# Minibinder variants against a Flavobacterium TonB C-terminal domain-containing protein

Target, a TonB C-terminal domain-containing protein from Flavobacterium: MRLLQITLFIFFSINTMAQGSLEDRFAVPQPVNNENKTNINTVYPYKDVDIYPYYNDGIEEFYTIFNKKLWVPSGVRKKANLISIYIHFIVEKDGRLSNIDSNVSGINARVSEGLKEEIIKAMKKMPNWVPGKVNGDLVRVKVVIPYYLTIRKRD

Starting binder: MNKDFDVGGFDTKEFLEILEDANIEELKEYISEFKEILKMLEDYPFDLIPAKYEYLLEEIKKRLEELEQ

A model of the two together, with the target as the first chain:
């Protein structure tokens, strides 16, 4: 009796989170409209889209892969503590990551000149994301993710 | 707890070692930064990992309380 009730909750929760994909199965890409040239070049803020872009294997796996690809320059390693970084990029209509940049914000963060270059190099090696949508159309979306780096002073 | 992935460039042991060496002023700065991160994460409803950041924030607060006793 309780197994049946638990099964119903799990099924309902899964379907609720996937509600957007049901509409996508019905949606045929709209043909031409007045906005197609503007829509081609427009970069949407993430809050303005109907479907957010995401990494298919989840943000945790994205960080795991990124951590393996990032080379931290020795000048950065001379600073102890946490370095707070925000990584900016565009998820393109085909899921590529473009316009990669970063800035530092936060407590006791230090950034060497080379760290931003290494972040860009590592991000360029990352797998594609699933693109975002507005009104059923694939769009370019600006994304910001946090990243913090621990540096132990022992070296 | 699941510790096979971190949302930063460290694991839990390195994080806790940083906290052990931090002073009160640094710990307060870390709390402020992690609160901003948690607030930013609310803007990504399907890709967020707030539980890891909440855990780390609680560890920072715990260390600060230890030093303020």
């Amino acid at each position: 009796m309780r197994l049946l009730q638990i099964t119903l909750f799990i099924f309902f929760s899964i379907n609720t989170m996937a509600q957007g994909s049901l509409e996508d199965r019905f949606a045929v890409p709209q043909p031409v409209n007045n906005e197609n040239k503007t829509n081609i070049n427009t970069v949407y803020p993430y809050k303005d889209v109907d479907i957010y872009p995401y990494y298919n294997d989840g943000i945790e796996e994205f960080y795991t892969i990124f951590n393996k690809k990032l080379w931290v320059p020795s000048g950065v390693r001379k600073k102890a503590n946490l370095i707070s970084i925000y990584i900016h990029f565009i998820v393109e209509k085909d899921g590529r990551l473009s316009n990669i940049d970063s800035n530092v914000s936060g407590i006791n963060a230090r950034v060497s000149e080379g760290l931003k270059e290494e972040i860009i190099k590592a991000m360029k090696k990352m797998p594609n994301w699933v693109p975002g949508k507005v009104n059923g159309d694939l769009v370019r979306v600006k994304v910001v993710i946090p990243y913090y780096l621990t540096i132990r002073k022992r070296d | 707890m699941n510790k096979d992935f971190d949302v930063g460039g460290f694991d839990t042991k390195e994080f806790l070692e940083i906290l052990e060496d931090a002073n009160i002023e640094e710990l307060k700065e870390y709390i402020s930064e992690f609160k901003e991160i948690l607030k930013m994460l609310e803007d990504y409803p399907f890709d967020l990992i707030p539980a890891k950041y909440e855990y780390l924030l609680e560890e920072i607060k715990k260390r600060l309380e230890e030093l303020e006793q």

All structures and binding effects here were computed rather than measured, and experiments might disagree with them.

## 1. D43L

Asp43, in the binder's second helix, hydrogen-bonded to and lay against target Tyr46. The variant ranked level with the starting design, which remained the parent. Leucine only grazed Tyr46 and the binder shifted, suggesting that this hydrogen bond was dispensable.

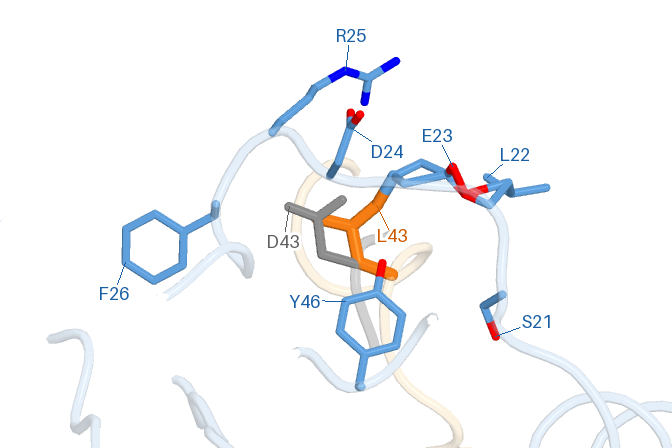
D43L near target Tyr46 and Ser21 to Phe26, with the old side chain gray, the new one orange and target residues blue. The close-ups each come from a single predicted structure, whose polar contacts are dashed; only those that persist from model to model count as bonds in the text.

## 2. E26H and P45I

Binder Glu26, in helix 2, grazed target Asn81, while loop residue Pro45 rested on target Tyr52. The variant was a poorer predicted binder and was dropped. It could not be placed reliably on the target. Proline's rigidity may have mattered, but neither change was tried alone.

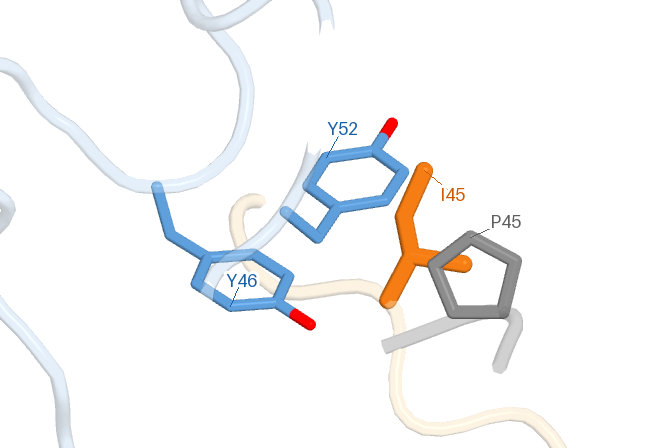
P45I with target Tyr46 and Tyr52.

## 3. E14D

Glu14, in binder helix 1, hydrogen-bonded to target Thr150. The modelled interface improved, and this variant became the parent. Asp14 lay against target Thr150 and Arg152, forming a salt bridge with the arginine. In the shifted pose, binder Phe15 gained target Tyr148 and Thr150, while binder Phe10 left Thr150. The shorter acid probably let helix 1 sit more snugly.

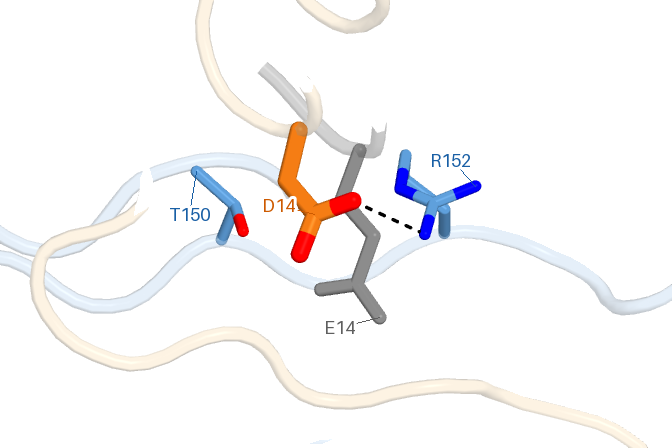
E14D with target Thr150 and Arg152.

## 4. D14E and E36A

Binder Asp14 paired with target Arg152, and Glu36, in helix 2, brushed target Tyr86. This variant ranked lower and was discarded. Glu14 touched target Thr150 and Lys153, and Ala36 had no lasting contact. Neither Glu14 nor binder Glu17 bridged to Arg152, and binder Phe15 left target Tyr148. This fitted a preference for the shorter acid, though E36A may have contributed.

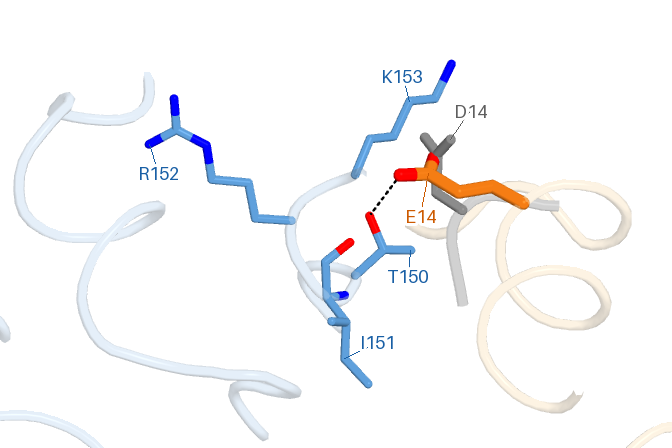
D14E with target Thr150 to Lys153.

## 5. D6E and D11L

In the binder's N-terminal loop, Asp6 made a backbone hydrogen bond with target Arg152 and a salt bridge with target Arg154. Binder Asp11 skimmed target Tyr148. The variant was expected to be a weaker binder, so the parent stayed. Neither new residue held a contact, and binder Asp14 lost its packing on Arg152. Looser ties to the target's basic tail were a plausible cause.

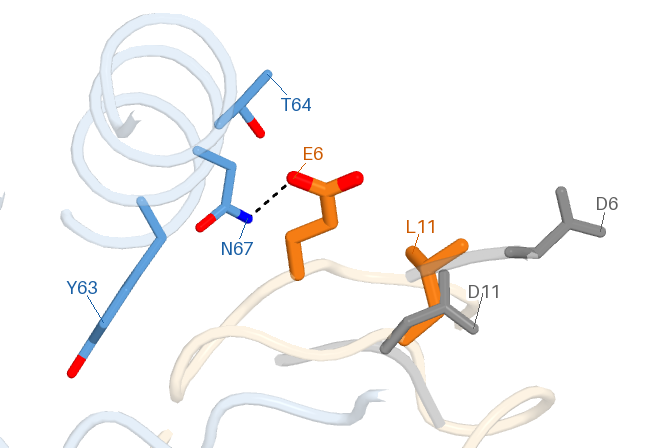
D6E and D11L near target Tyr63, Thr64 and Asn67, with the old binder superposed on the new pose.

## 6. E36I and L41F

In binder helix 2, Glu36 brushed target Tyr86 and Leu41 sat on target Pro146. The modelled interface deteriorated, and neither change was kept. Ile36 stayed peripheral, while Phe41 reached target Ile145 as well as Pro146. However, binder Tyr44 lost its packing and hydrogen bond with target Val144, perhaps crowded by the new ring.

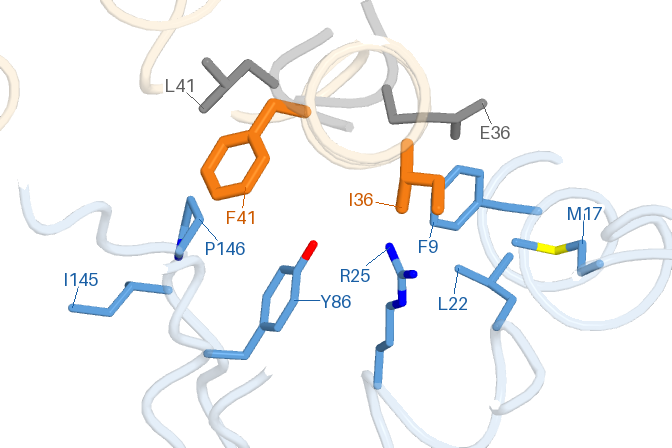
L41F and E36I with target residues including Tyr86, Ile145 and Pro146.

## 7. Y53I

Tyr53, in binder helix 3, lay against target Pro146 and Tyr148. The variant was a poorer predicted binder and was set aside. Isoleucine scarcely reached Tyr148, and as the pose shifted, binder Phe15 and Leu56 also left that residue. A flat ring probably covered this surface better than a short, branched chain.

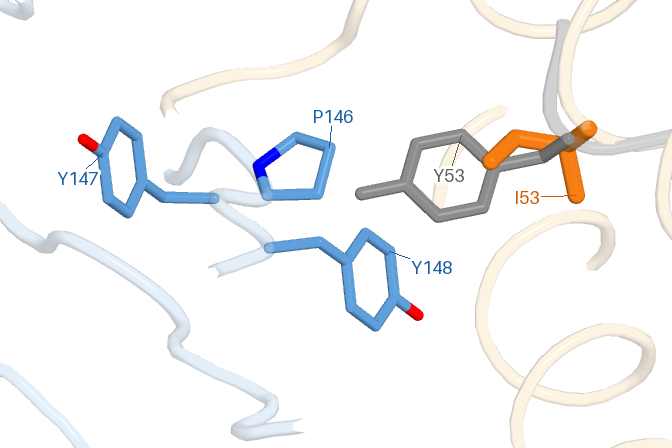
Y53I with target Pro146, Tyr147 and Tyr148.

## 8. Y30I and Y44I

Binder Tyr30, in helix 2, touched target Leu82. Tyr44, in the loop after that helix, nestled against target Tyr46, Val143 and Val144 and hydrogen-bonded to the Val144 backbone. The variant ranked far lower and was dropped. No dependable pose emerged. Isoleucine offers neither a ring nor a hydroxyl, and either loss could have mattered at either site.

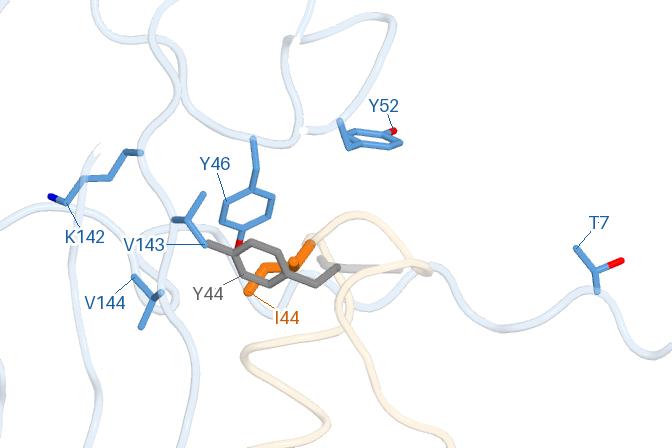
Y44I with target residues including Tyr46, Tyr52 and Lys142 to Val144.

## 9. D43E and I49E

Binder Asp43 now only grazed target Tyr46, while Ile49, in helix 3, met target Ile59 and Tyr63. This variant was expected to be a much weaker binder and was discarded. Its position on the target was uncertain. Since position 43 had tolerated leucine, putting a charge against the hydrophobic patch at 49 seemed the likelier cause.

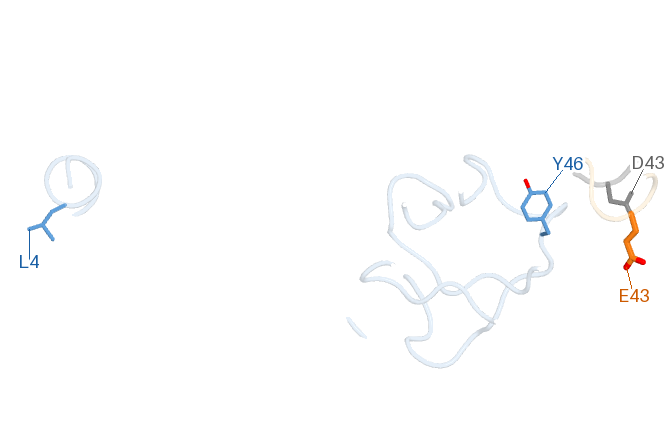
D43E with target Leu4 and Tyr46.

## 10. F46W and Y53F

Binder loop residue Phe46 touched target Ile59, and Tyr53 covered target Pro146 and Tyr148. The modelled interface improved greatly, and both changes entered the parent. Trp46 spanned target Ile59 and Ile145, while Phe53 kept the tyrosine's partners. The pose shifted, with binder Asp6 gaining a backbone hydrogen bond to target Asn67 and binder Val7 one to target Tyr148. The larger indole may have filled a hydrophobic hollow, though the two changes could not be separated.

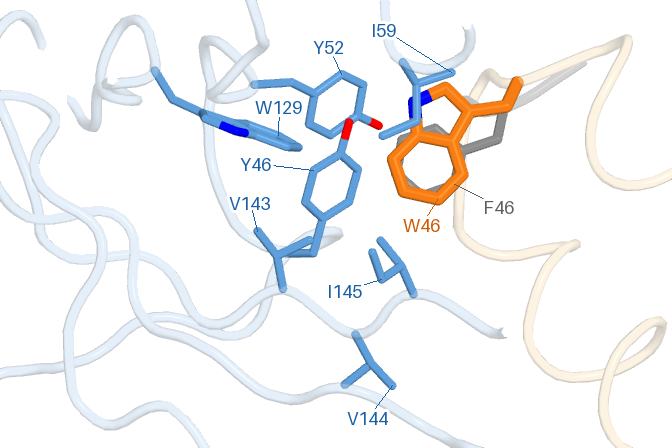
F46W with target residues including Ile59, Trp129 and Ile145.

## 11. G9I and L56A

Binder loop residue Gly9 made backbone hydrogen bonds to target Tyr147 and Tyr148, and Leu56, in helix 3, leaned on Tyr148. The variant ranked about the same, so the parent stood. Ile9 touched target Leu149, and its backbone bonded to target Tyr148 and Thr150. Ala56 hardly reached Tyr148, which binder Phe15 also left. Gains and losses may have cancelled.

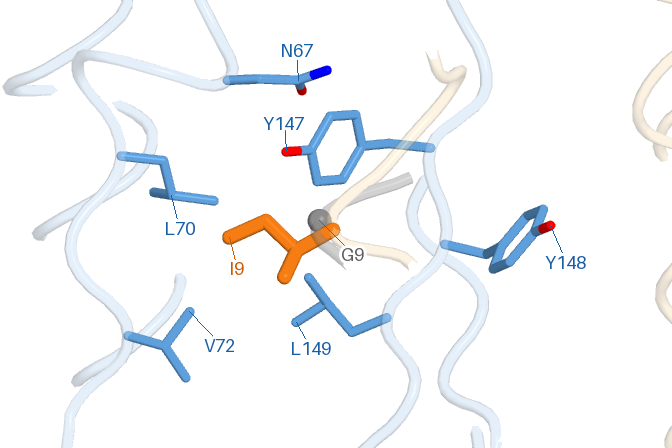
G9I with target residues including Asn67 and Tyr147 to Leu149.

## 12. V7P and F10G

In the binder's N-terminal loop, Val7 touched target Tyr63 and Tyr148, pairing backbones with the latter. Binder Phe10 hydrogen-bonded through its backbone to Tyr148 and lay on target Leu149 and Thr150. The variant was a better predicted binder and became the parent. Pro7 kept valine's contacts, Gly10 merely brushed Thr150, and binder Asp6 gained packing on Tyr148. The contacts did little to explain the gain; proline may have stiffened the loop, or glycine eased a turn.

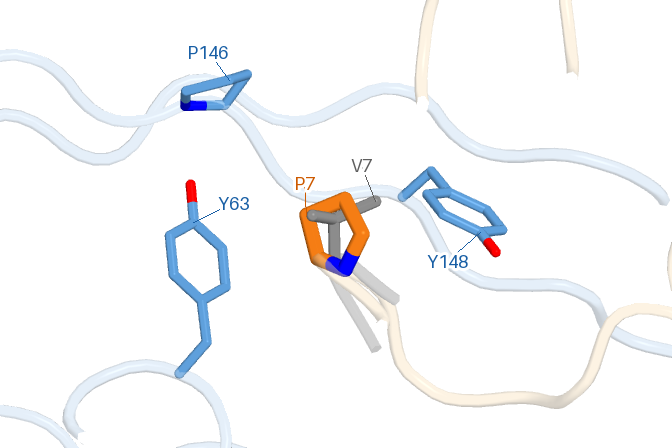
V7P with target Tyr63, Pro146 and Tyr148.

## 13. E36M and Y44M

Binder Glu36 skimmed target Tyr86, while binder Tyr44 rested on target Tyr46 and hydrogen-bonded to the backbone of target Val144. The modelled interface deteriorated sharply, and the parent was retained. Met36 stayed marginal. Met44 still touched Tyr46 but lacked the hydrogen bond, suggesting that hydrophobic contact alone was insufficient there.

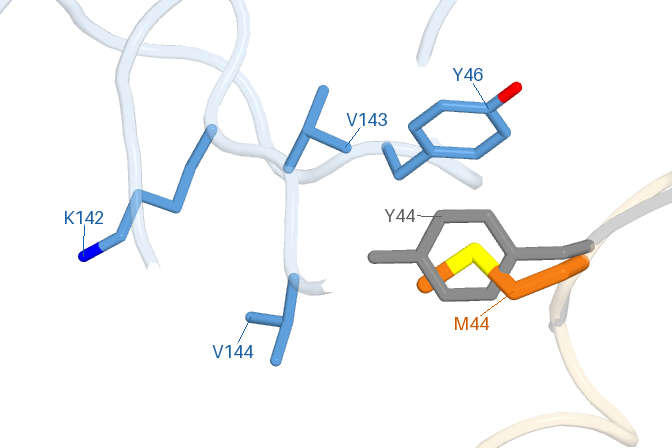
Y44M with target Tyr46 and Lys142 to Val144.

## 14. F15H and Y44I

Phe15, in binder helix 1, contacted target Leu82, Tyr148 and Thr150, and binder Tyr44 engaged target Tyr46 and Val144. The variant ranked far lower and was not kept. It had no reliable placement. Histidine was probably too polar for its patch, and every variant lacking Tyr44 had fared much worse, though always alongside another change.

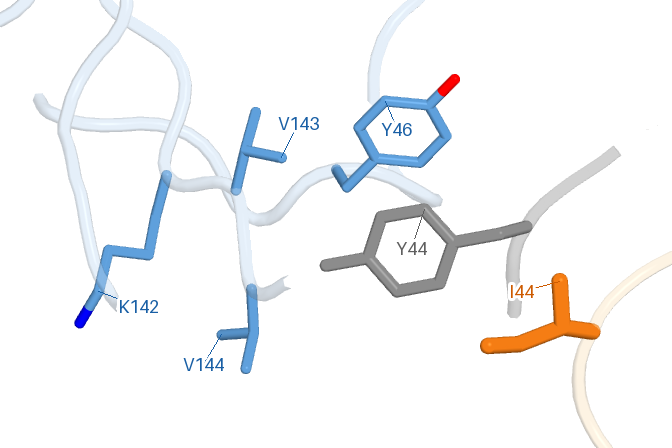
Y44I with target Tyr46 and Lys142 to Val144, the variant superposed on the earlier design's pose.

## 15. L48K

Leu48, in binder helix 3, lay against target Glu60. Predicted binding was essentially unchanged, and the parent stayed. Lysine also lay against Glu60 without forming a salt bridge, so its aliphatic stem apparently stood in for leucine. A new salt bridge between binder Asp21 and target Lys153 brought no evident benefit.

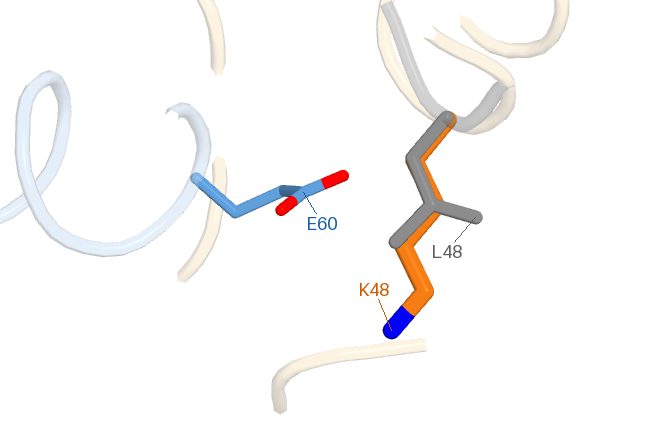
L48K with target Glu60.

## 16. F5L and F53Q

Binder loop residue Phe5 rested on target Glu60 and Tyr63, and binder Phe53 on target Pro146 and Tyr148. The variant was a much poorer predicted binder and was dropped. Its pose could not be settled. Polar glutamine plausibly failed to replace a ring at 53, as isoleucine had, but losing Phe5 may also have hurt.

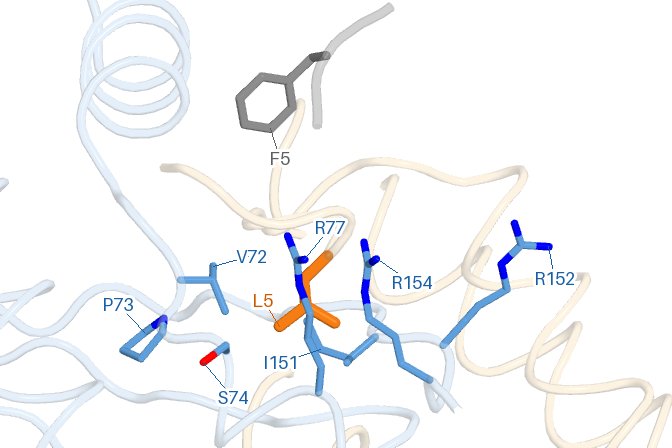
F5L with target residues including Val72, Arg77 and Arg152, the variant superposed on the earlier design's pose.

## 17. W46I

Binder Trp46 spanned target Ile59 and Ile145. The variant was expected to be a far weaker binder and was discarded. Ile46 made no lasting contact, and in the shifted pose binder Phe5 left target Glu60 and Tyr63, while binder Asp6 lost target Asn67. This single change suggested that the site needed a large ring, with hydrophobicity alone falling short.

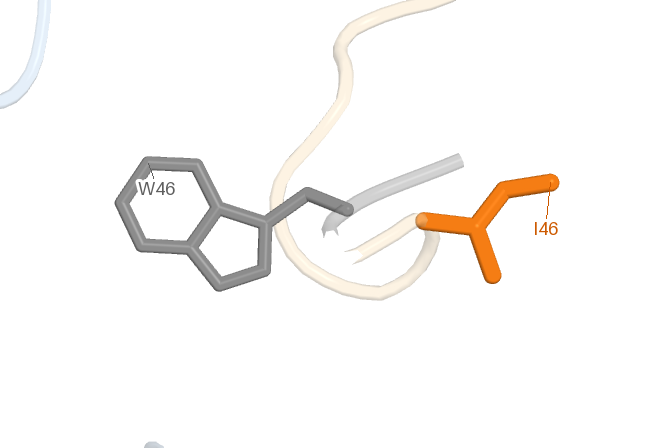
W46I with the old binder superposed on the new pose and no target residue near enough to draw.

## What this target wants

The best design was variant 12, which carried V7P, F10G, E14D, F46W and Y53F. It ranked far above the start and had a confidently predicted interface.

Final binder: MNKDFDPGGGDTKDFLEILEDANIEELKEYISEFKEILKMLEDYPWDLIPAKFEYLLEEIKKRLEELEQ

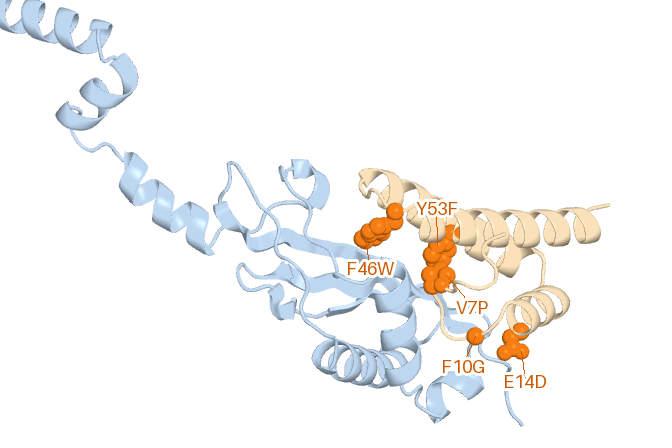
The final complex, with the target pale blue, the binder pale orange and side chains that differ from the start as orange spheres.

The predictions favored aromatic binder residues around the target's Val144 to Tyr148 strand: tryptophan at 46 against Ile59 and Ile145, a ring at 53 over Pro146 and Tyr148, and probably tyrosine at 44 to bond with the Val144 backbone. They also favored a short acid at binder position 14, beside target Thr150 and Arg152, although its salt bridge did not persist in the final design. Binder Pro7 and Gly10 were favored as a pair, in a loop whose backbone bonded to target Asn67, Tyr147 and Tyr148.

The clearest changes to avoid were smaller aliphatic residues at binder positions 46 and 53. Paired changes argued less firmly against charge at 49, extra bulk at 41, and replacing Phe5, Phe15, Tyr30, Tyr44 or Pro45. Binder positions 43 and 48 each tolerated a different side chain without predicted gain.